Tuning a minibinder for a ferritin-like protein

The target is a ferritin-like domain protein from Bythopirellula. Its binding site combines helical surface with stretches of loop and mixes nonpolar, aromatic and charged side chains.

Target sequence: MSQLSLYHLLNQLLGVVGKSFPQYIRYSRPYLPPGSEAISETIEAIVHDQDVLAERIGQLLIDAEAPLRSGEFPMEYTDTHDLSIDYQLKAAIGYQEQDIDSIRGLIEQLQSYPEAKALAEEALGMAKGHLESLQEVVPAGSSAT

The starting binder, 72 residues long: HHLSPRERERERERRKKKERTIMRIKANIDWLEFELRLLEKAGKPKYDEFKREIREEIREDYEELERVERAP

All structures and binding effects here are computed, not measured. The binder initially meets the target through its first helix and the following loop. Every mutation is in the binder and is made on the running best, at first the starting design.

What happens to binding with E to D at position 35 and L to P at position 38?

Prediction: It likely falls sharply. Originally, E35 touches target L68, and L38 rests against target E55, G58 and I62. The variant cannot be placed reliably. Proline may disrupt the first helix, though the two mutations are not separated.

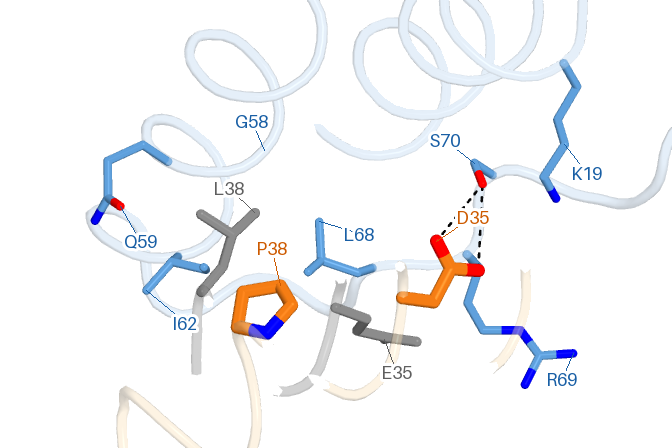
Mutations at binder positions 35 and 38 near target G58, I62 and L68, with old side chains gray, new ones orange and target residues blue. These views use one predicted model apiece and draw its polar contacts as dashes; the text follows the consensus of the predictions, so the two can differ.

Should L to R at position 38 go into the affinity-maturation round?

Prediction: No; it seems to undermine binding badly. No dependable complex emerges. A long, positively charged side chain may be hard to accommodate where leucine met target G58 and I62.

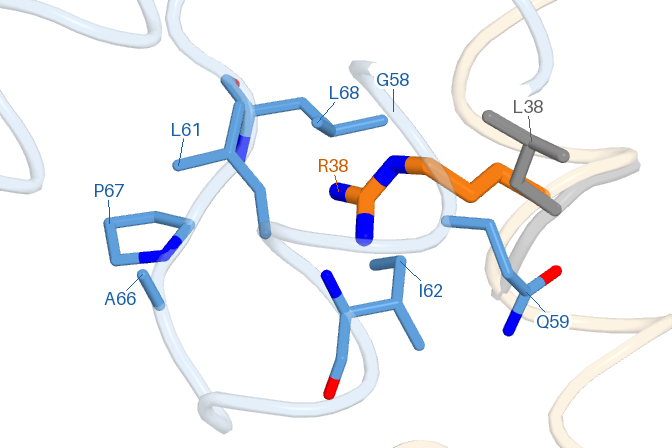
L to R at position 38, overlaid on the earlier pose, near target G58, L61 and I62.

Which way does binding move with A to V at position 27, W to Y at position 31 and L to A at position 38?

Prediction: Steeply downward. These mutations alter the binder's contacts with target Y27 and F73, with the surface around target G18 and K19, and with target I62. With no trustworthy placement, the loss cannot be traced to any one of them.

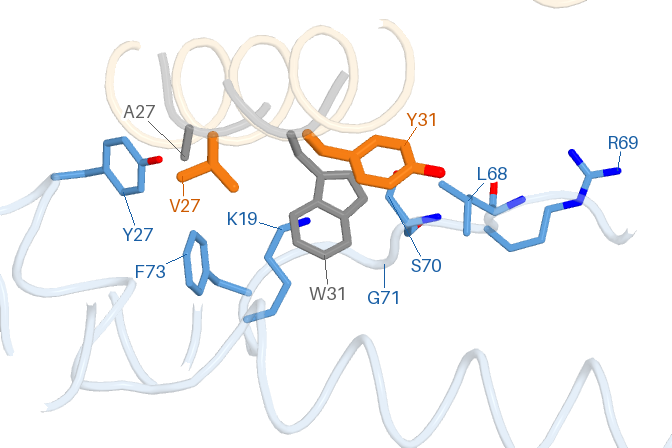
Mutations at positions 27 and 31, overlaid on the earlier pose, near target K19, Y27, S70 and F73.

How does F to Y at position 34 affect the bound state?

Prediction: It is strongly destabilised. Binder F34 sits in the first helix against target L14, A54 and E55. The tyrosine variant has no convincing bound arrangement, perhaps because the added hydroxyl lacks room or a hydrogen-bond partner.

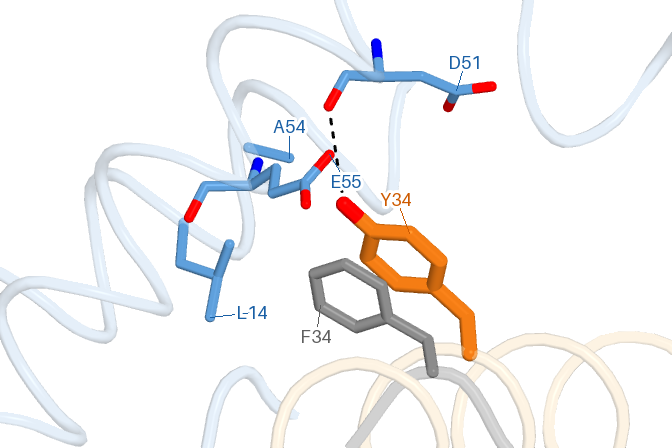
F to Y at position 34 beside target L14, D51, A54 and E55.

Is E to L at position 35 a good or bad idea for binding?

Prediction: Good idea; affinity is expected to rise greatly. Where glutamate touched target L68, leucine meets target S70, and binder L39 now reaches target L68. Removing a charge beside this partly nonpolar loop plausibly makes it easier to bury, outweighing a lost salt bridge from binder K46 to target E65. This becomes the running best.

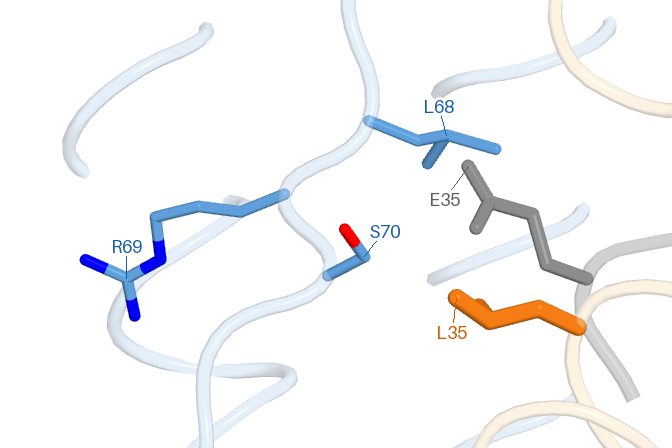
E to L at position 35 beside target L68, R69 and S70.

Might A to E at position 27, W to T at position 31 and L to K at position 39 make the design bind more poorly?

Prediction: Yes, much poorer binding is expected. Binder E27 brings negative charge close to target E72. Binder T31 hydrogen-bonds to target K19 but gives up tryptophan's contacts with target L14 and G18, while binder K39 loses target L68. The whole binder shifts, and charge repulsion and lost packing may both contribute.

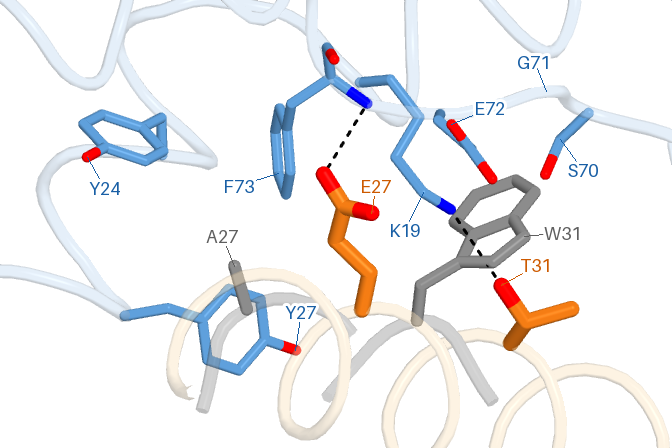
Mutations at positions 27 and 31 near target K19, Y27, E72 and F73.

What happens to binding with R to Y at position 24 and E to K at position 57?

Prediction: It likely goes up. Binder Y24 trades arginine's salt bridge to target E72 for a hydrogen bond, keeps target M75 and T78, and both touches target F73 and bonds to its backbone. On the second helix, position 57 had no lasting contact, but its lysine now pairs with target E72. Either mutation could be helping, and both enter the running best.

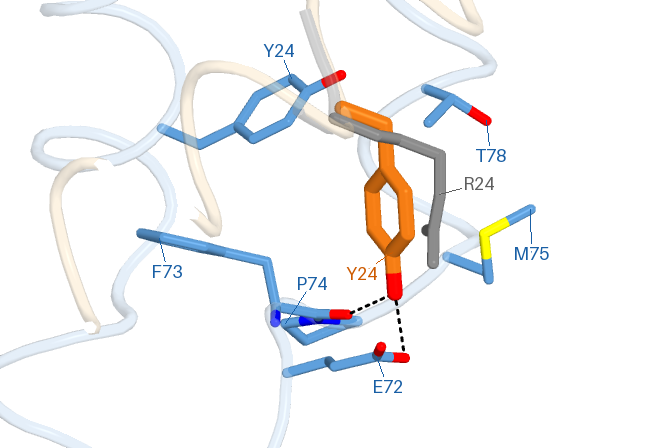
R to Y at position 24 among target E72, F73, M75 and T78.

Should A to S at position 27 and W to Y at position 31 go into the affinity-maturation round?

Prediction: Optional; binding seems about the same. Serine loses contact with target Y27 but hydrogen-bonds to the backbone of target Y24. Tyrosine still covers target G18, K19 and S70, without tryptophan's reach to target L14 or its bond to the target S70 backbone. Neither is carried forward.

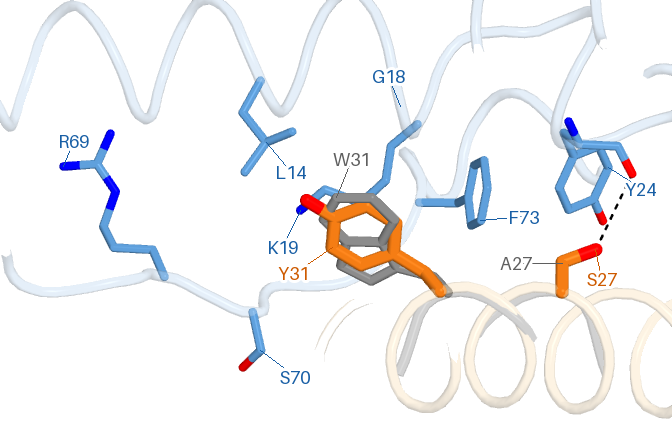
Mutations at positions 27 and 31 near target G18, K19, Y24, S70 and F73.

Which way does binding move with L to V at position 39?

Prediction: No clear change. The shorter side chain only grazes target I62 and L68, suggesting that leucine's closer fit is dispensable. The running best keeps leucine.

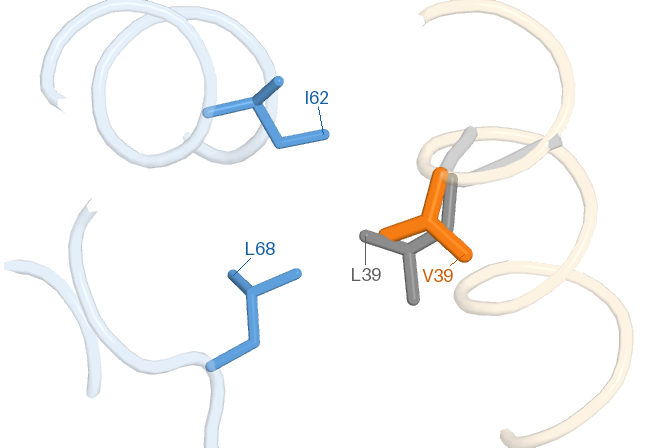
L to V at position 39 beside target I62 and L68.

How does I to L at position 54 affect the bound state?

Prediction: It is essentially unaltered. This second-helix position goes from no consistent contact to a faint brush with target S70, probably too peripheral to matter. Isoleucine stays.

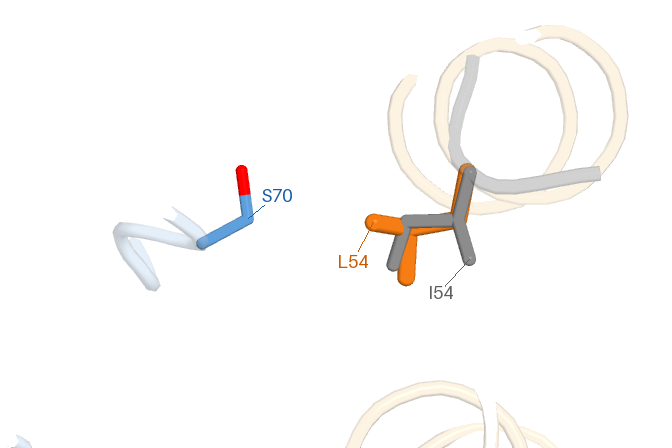
I to L at position 54 near target S70.

Are E to T at position 19, W to D at position 31 and L to W at position 39 a good or bad idea?

Prediction: Neither, really; modelled binding holds steady. Position 19 has no lasting contact either way. Binder D31 loses target L14, G18 and S70 but forms a salt bridge with target K19 and touches target Y27 and F73. Binder W39 adds target A66 to its contacts. Gains may offset losses, and the running best is unchanged.

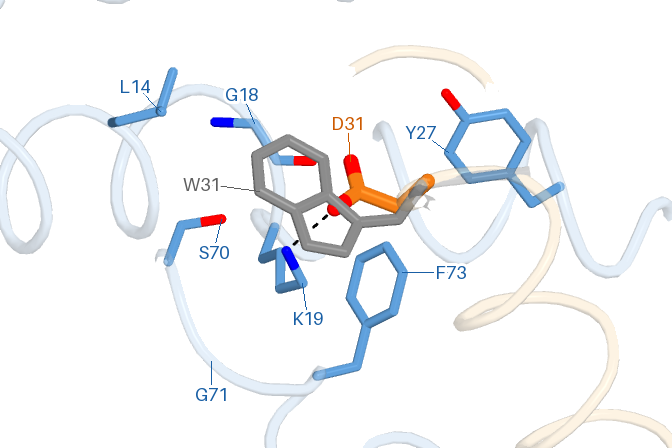
W to D at position 31 near target G18, K19, Y27 and F73.

Might A to G at position 27, L to F at position 39 and Y to L at position 47 make the design bind more poorly?

Prediction: Yes, far poorer binding is expected. Glycine scarcely reaches the target aromatics that alanine touched, while phenylalanine keeps target I62 and L68. In the binder's loop, leucine cannot make tyrosine's hydrogen bonds to the backbone of target L61 and A66. The losses at positions 27 and 47 are plausible causes, but neither is isolated.

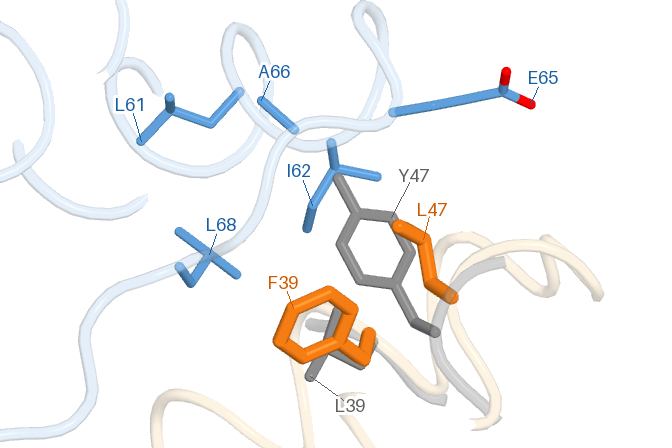
Mutations at positions 39 and 47 near target L61, I62, E65, A66 and L68.

What happens to binding with K to R at position 26, A to S at position 27 and D to G at position 30?

Prediction: It likely goes up. Unlike the lysine, binder R26 engages the target, hydrogen-bonding to the backbone of its S28. Serine retains target Y24 and F73, while glycine largely gives up aspartate's contact with target Y27. Binder M23 also reaches target P30. The source of the gain is unclear, and all three join the running best.

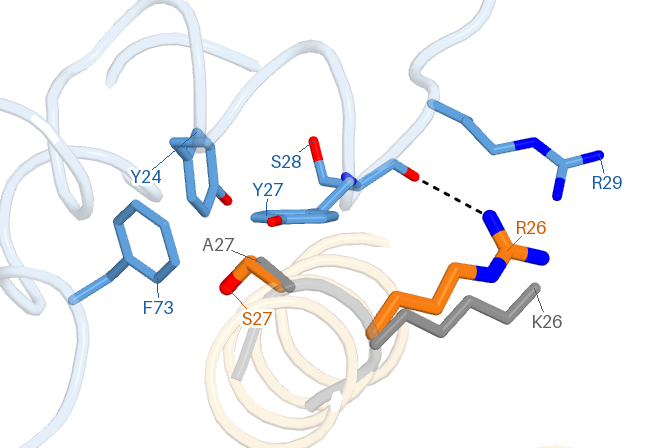
Mutations at positions 26 and 27 near target Y24, Y27, S28 and F73.

Should L to N at position 38 and F to Y at position 50 go into the affinity-maturation round?

Prediction: Optional; binding seems unaffected. Leucine here touches only target E55, and asparagine skims target E55 and I62. On the second helix, tyrosine keeps phenylalanine's contact with target L68 and adds hydrogen bonds to the backbone of target L68 and S70. These may compensate for looser packing. Neither mutation is kept.

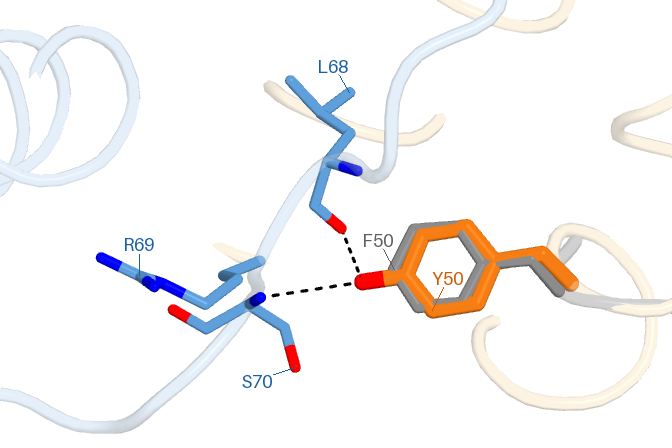
F to Y at position 50 beside target L68, R69 and S70.

Which way does binding move with L to V at position 39 on the present running best?

Prediction: No clear change. Valine again has only slight contact with target I62 and L68, reinforcing the impression that size matters little here. Leucine remains.

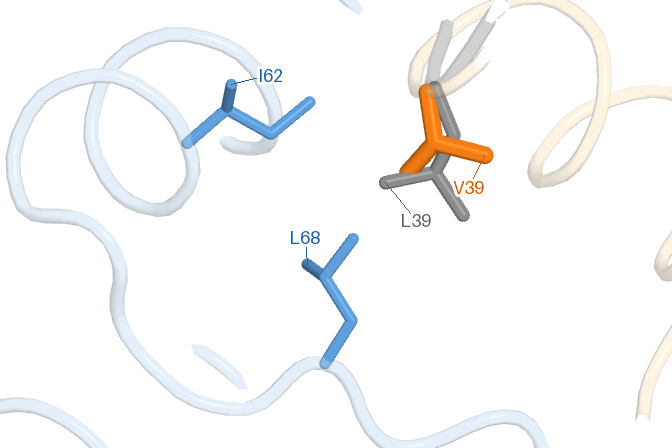
L to V at position 39 in this later design, near target I62 and L68.

How does R to W at position 26 affect the bound state?

Prediction: It is about as stable as before. Tryptophan loses the hydrogen bond to target S28 and only brushes target Y27 and S28. That bond alone therefore seems unlikely to explain the earlier gain. Arginine is retained.

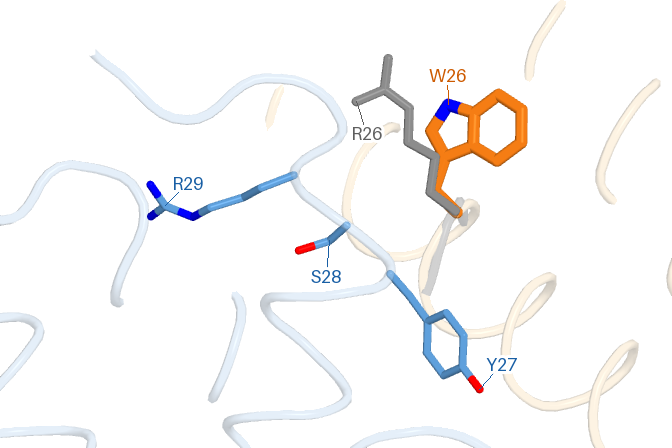
R to W at position 26 near target Y27, S28 and R29.

The overall best design carries Y24, R26, S27, G30, L35 and K57. It is predicted to bind far better than the start, with a confidently modelled interface.

Its sequence: HHLSPRERERERERRKKKERTIMYIRSNIGWLEFLLRLLEKAGKPKYDEFKREIREKIREDYEELERVERAP

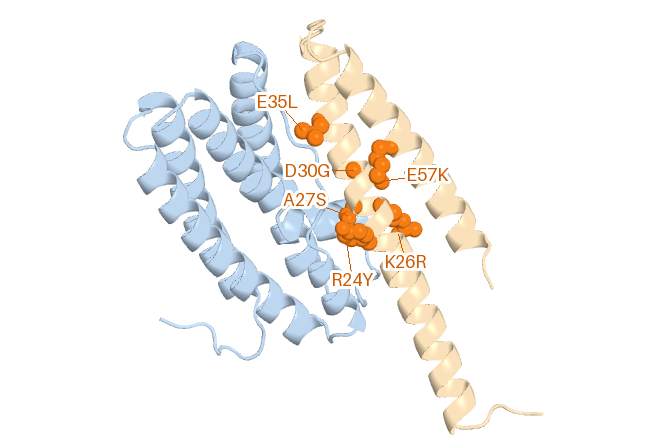
The final complex, with the target pale blue, the binder pale orange and side chains that differ from the start as orange spheres.

The predictions favor a binder whose first helix spans the site, with leucine rather than glutamate at position 35, beside target L68 and S70. This is the clearest single gain. They also favor phenylalanine at position 34 against target A54 and E55, and a small residue, alanine or serine, at position 27 against target Y24 and F73.

Binder Y24 and Y47 suit the site by combining ring contacts with hydrogen bonds to the target backbone, though neither is tested alone. The same caution applies to binder K57 and to R26, S27 and G30, which arrive as a group. Binder W31 covers the surface around target G18 and K19, but tyrosine or aspartate can serve alongside other mutations. Position 39 accepts nonpolar side chains of different sizes, and position 38 tolerates asparagine when paired with binder Y50.

The predictions argue most directly against tyrosine at position 34 and arginine at position 38. Proline in the first helix, glutamate at position 27 near target E72 and removal of binder Y47 also look risky, although each appears only in combination.